Shaping an antibody interface on a bacterial nucleotidyltransferase domain

The site on this nucleotidyltransferase domain-containing protein mixes oily and charged chemistry. Leucine, alanine and tyrosine lie among acidic and basic residues on helices and neighboring loops, so a binder must cover nonpolar surface without stranding charges away from water. Every structure here is modeled, and every effect on binding is a prediction drawn from those models.

The target sequence is MLEGKEARQHVVEALRQALPDLLAVYGFGSRVHGTATPDSDWDLAILVPGKVDPARLWDLAGDLADVLGSTVDLVDLRAASTVLQYQVITTGERWWRRDSRADLYETAILSEKTALDEARAGLIGDILREGRVYGR

The starting antibody Fv is VH: EVQLVESGGGLVQPGGSLRLSCAASGFTFSDYSMNWVRQAPGKGLEWVSYINSAGILTYYADSVKGRFTISRDNAKNSLYLQMNSLRAEDTAVYYCARGEGFPIGFFSMDHWGQGTLVTVSS VL: DIQLTQSPSSLSASVGDRVTITCQASQDISGPINWYQQKPGKAPKLLIYDISRLQTGVPSRFSGSGSGTDFTFTISSLQPEDIATYYCQQVDLSFQRTFGGGTKVEIK

A model of the two together, with the target as the first chain:
Amino acid sequence: MLEGKEARQHVVEALRQALPDLLAVYGFGSRVHGTATPDSDWDLAILVPGKVDPARLWDLAGDLADVLGSTVDLVDLRAASTVLQYQVITTGERWWRRDSRADLYETAILSEKTALDEARAGLIGDILREGRVYGR
Amino acid sequence: EVQLVESGGGLVQPGGSLRLSCAASGFTFSDYSMNWVRQAPGKGLEWVSYINSAGILTYYADSVKGRFTISRDNAKNSLYLQMNSLRAEDTAVYYCARGEGFPIGFFSMDHWGQGTLVTVSS
Amino acid sequence: DIQLTQSPSSLSASVGDRVTITCQASQDISGPINWYQQKPGKAPKLLIYDISRLQTGVPSRFSGSGSGTDFTFTISSLQPEDIATYYCQQVDLSFQRTFGGGTKVEIK
């Protein structure tokens, strides 16, 4: 049952060995915000240049859970929604990166989320103006 | 099978305009970013423009900024390039190329159309 | 913008020869570097993405490697169907994409 820095090191080492092309590892959720209990899930994300087979992700999460002593939710970051991608890189912690490709992908995630937020703000503004008119 | 078919090329005078189209089939068009790439006769490849899968994030090469506009209609599986204020140096074969998907791709262009020729000449 | 310099601009080799093409970036990059094949009169085809990863359906005689500013594309045993021009391509943090000038490969 590993905790703190030892758990982080084990996670990074295990994932690097299982995924030779791994570009980055992230922790997020309660384990990085100081609100975790011993029973809290481990919320982890990985960045790879390809896609990881979902069955492979499930197996890796199980292997990590056996060592960490709690359930592991292991996310393929590039397959995740834009909202989750943004949440991981802005509120989580990057525990390891291979090289500057991790920075390039993070910058792309920020640009995509910014564009999405700007598009949605226009739509929400139109709804609020219409609702205010009708709600008079 | 992924297919990309460009159209709309032709002969135009300097200062003129053309609109290129690219019809996509054999994949979920709305999941993929798209690019335009051009090749002047006897020359190498030059990236022109990018648009993300949702059609809300665009990038342009400096050589075409302010003159060209990339757009897409996901309901029609179509990519467009509006080219205004055309110059002789815009003469090229223009390729439609499928870019990285959503989520983030590999910043590569994994399928290409056969191209449409644009000639800008007096 | 990052410039990519390919060397050589052209080469001739015999069937079975090992062919090496280099792509040098004007600034230190770690990738991605992508490689395309363009046969005469045809559209480009992606062969290698992210420095060294083979695109689906590409023969294993093609490979890529490199880091920093220096990247290499290799054909381990040149075949007649490999007559083409080869291009490297990168993307920078402003999301500009640039191509190398190309390397024309011919059979002697």

Heavy chain (HC) and light chain (LC) residues are numbered sequentially along each chain, and residues without a chain label belong to the target. Each mutant is made from, and compared with, the best design so far, called the working design.

With HC L57Y/F106Y and LC D50Y, predicted affinity falls sharply relative to the starting design. Originally HC L57 rests against S111, E112 and A115, HC F106 touches R78, and LC D50 forms a salt bridge with R101. The mutant cannot be placed reliably on the target, so its contacts are unknown and no single tyrosine can be blamed.

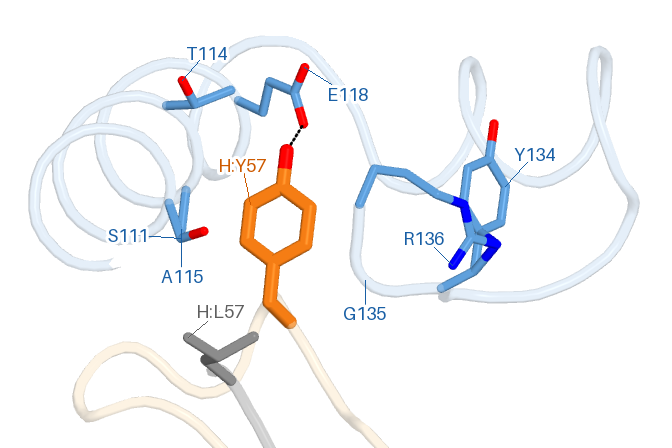
HC L57Y near target S111, T114, A115 and E118, with the old side chain gray, the new one orange and target residues blue. These views use one predicted model apiece and draw its polar contacts as dashes; the discussion ignores those that don't recur across predictions.

The mutant bearing LC F95D is predicted to hold the target less well than the working design. The phenylalanine covers L104, T107 and A108, whereas aspartate only grazes S111. Although HC F106 gains contact with Y105, a short, charged side chain appears a poor cover for this largely nonpolar helix face.

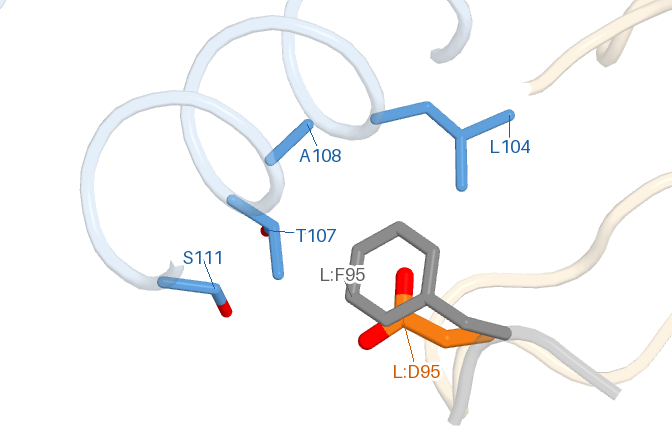
LC F95D with target L104, T107, A108 and S111.

Introducing LC R53L/L93F yields a stronger predicted binder. LC L53 gives up the arginine's salt bridge to D21 but lies against D21 and P49. LC F93 extends the leucine's contact with L104 to D103 and T107, and LC S30 gains a backbone hydrogen bond to S100. Broader packing plausibly outweighs the lost ion pair, though the two substitutions cannot be separated. Both enter the working design.

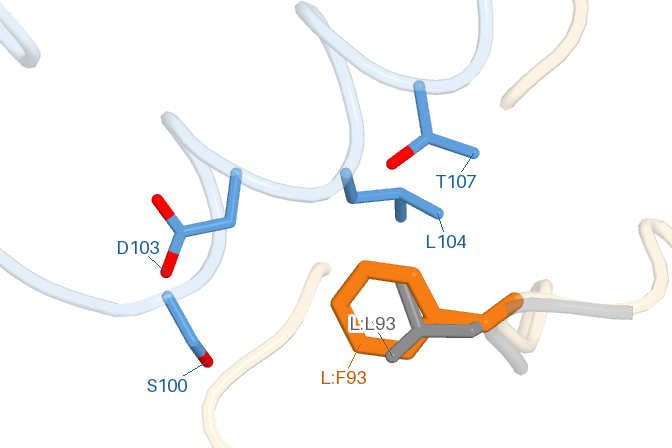
LC L93F with target S100, D103, L104 and T107.

HC F102Y/I104T/S108A, within the third HC binding loop, is computed to favor binding. HC Y102 keeps A79 but leaves K51 and R78, while HC T104 trades packing on R78, Y105, A108 and I109 for a backbone hydrogen bond to R78. HC position 108 makes no lasting contact in either form. Nearby, HC P103 reaches K51, and HC F106 leaves A108 and gains L23 and P49. The benefit may come from the loop settling differently as a whole, and all three substitutions are carried forward.

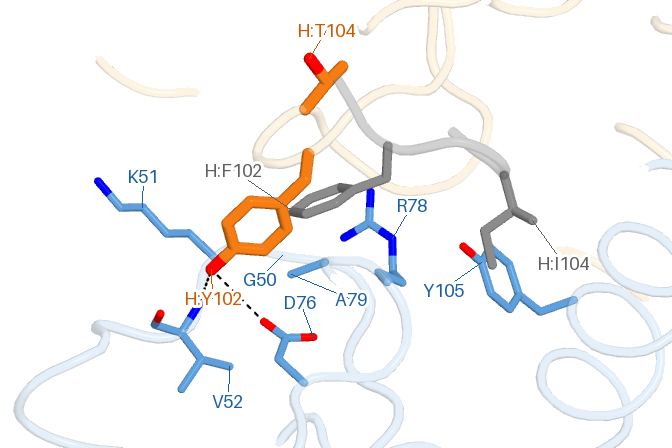
HC F102Y/I104T with target K51, R78, A79 and Y105.

For the mutant carrying HC L57I, predicted association is disfavored relative to the working design. Isoleucine meets the same S111, E112 and A115, but HC N52 no longer rests on E112. Branching closer to the backbone may disturb the local fit, although the contacts offer little explanation.

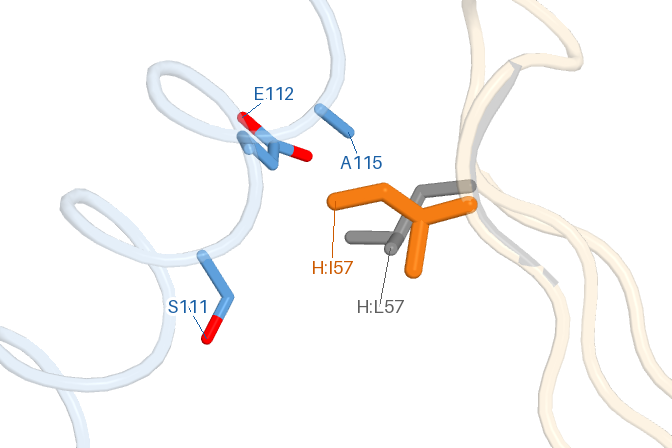
HC L57I with target S111, E112 and A115.

HC L57H probably binds far more loosely than the working design. Histidine donates or accepts a hydrogen bond at S111 but loses the leucine's packing along the helix. Together with the isoleucine result, this suggests that both leucine's shape and its nonpolar character matter.

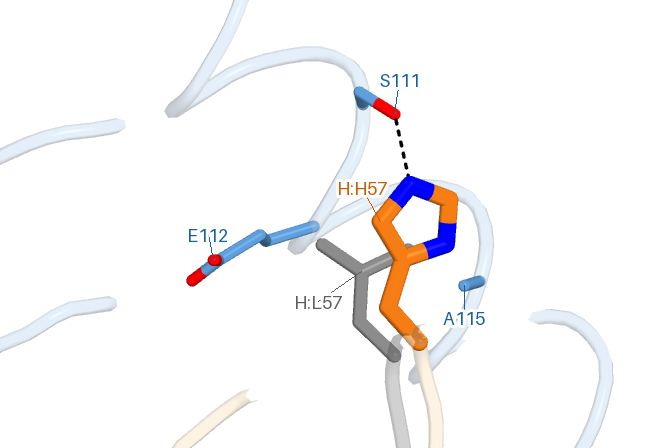
HC L57H with target S111, E112 and A115.

Following LC D50K, computed affinity drops steeply. The aspartate lies against P49 and pairs with R101, while the lysine mutant has no dependable modeled placement. Setting a positive charge beside an arginine is a likely cause, and the earlier mutant containing LC D50Y also lacks this acid.

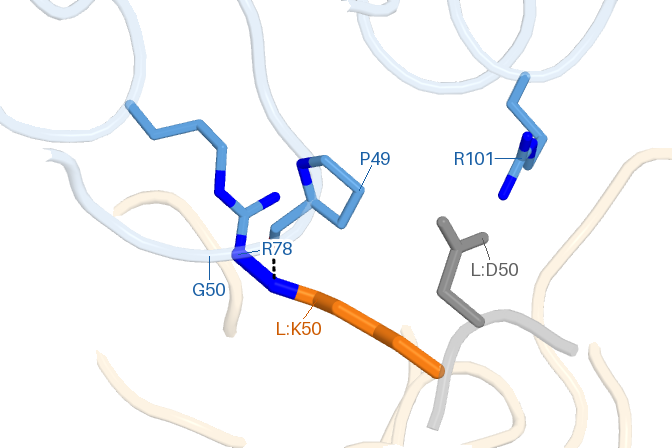
LC D50K with target P49, G50, R78 and R101.

The mutant bearing LC S30M is expected to bind about as well as the working design. Backbone hydrogen bonds to S100 and R101 persist, methionine adds packing on S100, and HC Y50 gains a hydrogen bond to E112. Since the retained bonds use the main chain, the side chain may matter little here. Serine is kept.

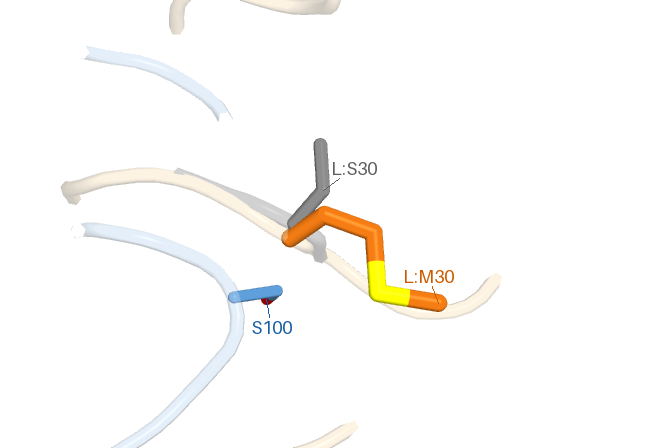
LC S30M with target S100.

Introducing HC E100N/Y102F and LC V91I gives a much weaker predicted binder. HC N100 cannot sustain the glutamate's salt bridge and only brushes R78, and HC F102 leaves A79 for a marginal contact with R78. LC I91, like valine, scarcely reaches L104. Contacts of HC P103 with K51 and LC L53 with D21 also disappear. The lost charge pair is a plausible contributor, but its share is not isolated.

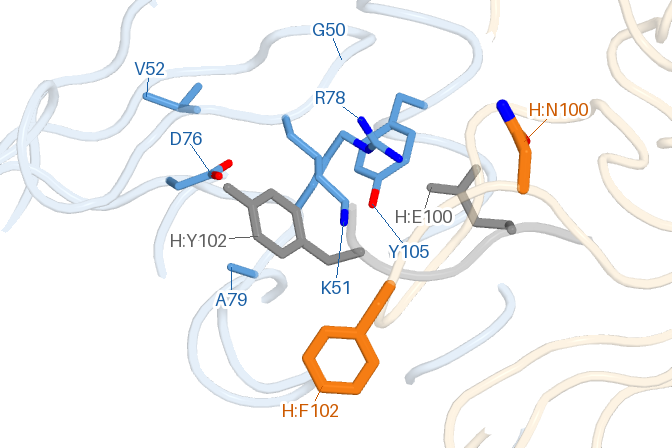
HC E100N/Y102F with target K51, R78, A79 and Y105.

HC F106Q with LC V91M disfavors binding in the model. HC F106 nestles among L23, P49, R78, R101 and Y105 and shares a main-chain hydrogen bond with P49, whereas glutamine holds no stable contact. LC M91 now packs against L104 and HC T104 against I109, but LC F95 loses L104 and HC P103 loses K51. The gains seem too small to replace a well-surrounded aromatic ring.

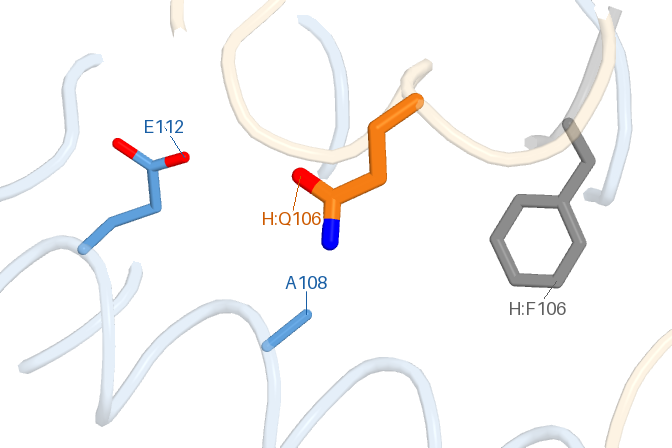
HC F106Q with target A108 and E112, the old binder superimposed on the new pose.

For the mutant carrying HC P103D, predicted association is favored over the working design. Aspartate lies against K51 as proline does, without a modeled salt bridge. New hydrogen bonds appear elsewhere, from the HC G101 backbone and HC T104 to R78, and from HC Y50 to E112. An acid probably suits these basic surroundings, and removing proline may let the loop adjust around R78. The substitution joins the working design.

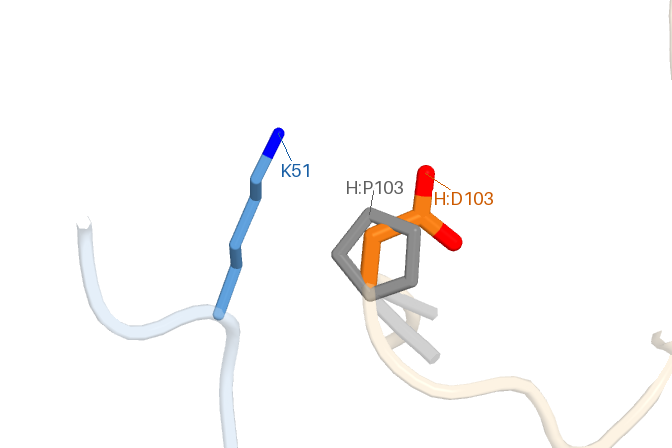
HC P103D with target K51.

LC Y49V/F93S/F95R probably binds much more loosely than the working design. The framework residue LC Y49 rests on G50, but valine only skims P49. LC S93 surrenders nearly all the ring's contact with D103, L104 and T107. LC R95 hydrogen-bonds to T107 and the L104 backbone and touches A108, yet no longer packs on L104, while HC T104 loses a hydrogen bond to R78. The new polar bonds apparently cannot offset the removal of three aromatic rings.

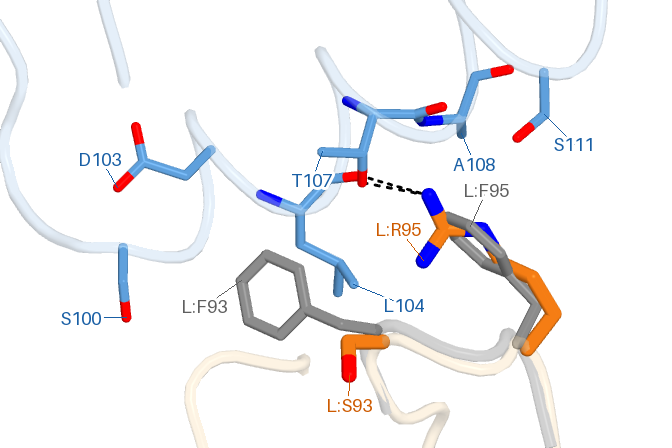
LC F93S/F95R with target D103, L104, T107 and A108.

With HC F106E and LC Y49F/F95Y, predicted affinity decreases greatly. HC E106 keeps the main-chain bond to P49 and contact with Y105, but sheds most of the ring's packing. It forms a salt bridge with R78, while HC E100 loses its own, and hydrogen bonds from HC T104 to R78 and HC Y50 to E112 vanish. The LC changes look milder: LC F49 touches P49 as well as G50, and LC Y95 retains its packing while bonding to the L104 and A108 backbone. Suspicion falls on the glutamate, though it is not tested alone.

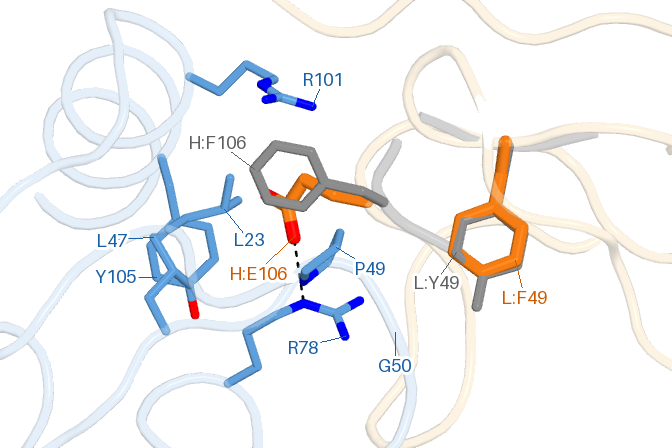
HC F106E and LC Y49F with target L23, P49, G50, R78, R101 and Y105.

HC L57I, now in the background containing HC D103, is predicted to hold the target less well than the working design. Its own contacts again match leucine's, but HC I56 loses A119, and hydrogen bonds from HC Y50 to E112 and HC T104 to R78 disappear. The repeated result supports a preference for leucine's shape.

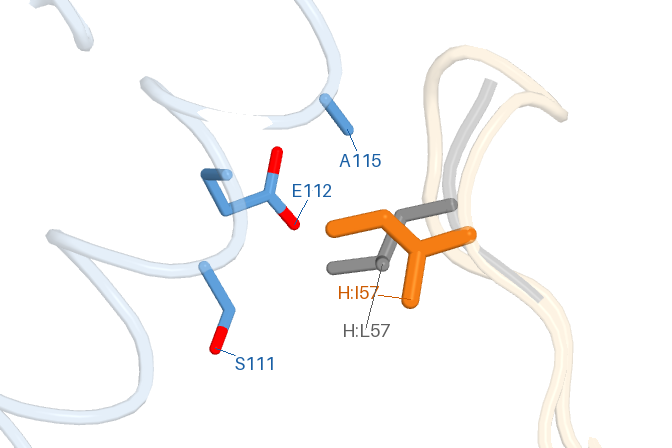
HC L57I with target S111, E112 and A115.

Introducing HC T104R produces a weaker predicted binder. Threonine's hydrogen bonds to R78 give way to arginine packing against K51. HC F106 loses R101 and its main-chain bond to P49, and HC Y50 releases E112. A long cation between basic target residues probably unsettles the loop.

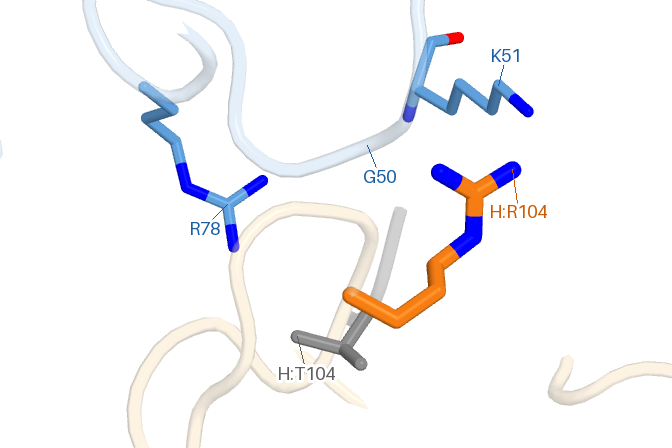
HC T104R with target G50, K51 and R78.

The best design overall carries HC F102Y/P103D/I104T/S108A and LC R53L/L93F. It has a confidently modeled interface and is predicted to bind far better than the starting antibody.

Its sequence is VH: EVQLVESGGGLVQPGGSLRLSCAASGFTFSDYSMNWVRQAPGKGLEWVSYINSAGILTYYADSVKGRFTISRDNAKNSLYLQMNSLRAEDTAVYYCARGEGYDTGFFAMDHWGQGTLVTVSS VL: DIQLTQSPSSLSASVGDRVTITCQASQDISGPINWYQQKPGKAPKLLIYDISLLQTGVPSRFSGSGSGTDFTFTISSLQPEDIATYYCQQVDFSFQRTFGGGTKVEIK

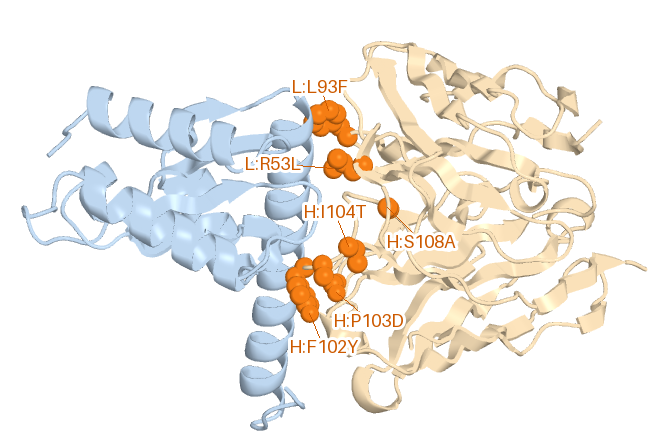
The final complex, with the target pale blue, the binder pale orange and side chains that differ from the start as orange spheres.

The predictions favor a binder that covers the target's nonpolar patches and offers acids to its basic residues. Phenylalanines at LC 93 and LC 95, alongside HC F107, cover the helix face around L104, and HC F106 fills the space between L23, P49 and Y105. Leucine is preferred at HC 57, against S111, E112 and A115. On the basic side, the favored arrangement places LC D50 against R101, HC E100 and the small, polar HC T104 against R78, and HC D103 beside K51, although some of these assignments rest on combined substitutions. The models argue against positive charge at LC 50 or HC 104, against isoleucine or histidine at HC 57, and against trading well-packed nonpolar side chains for polar ones, even when a new hydrogen bond or salt bridge results.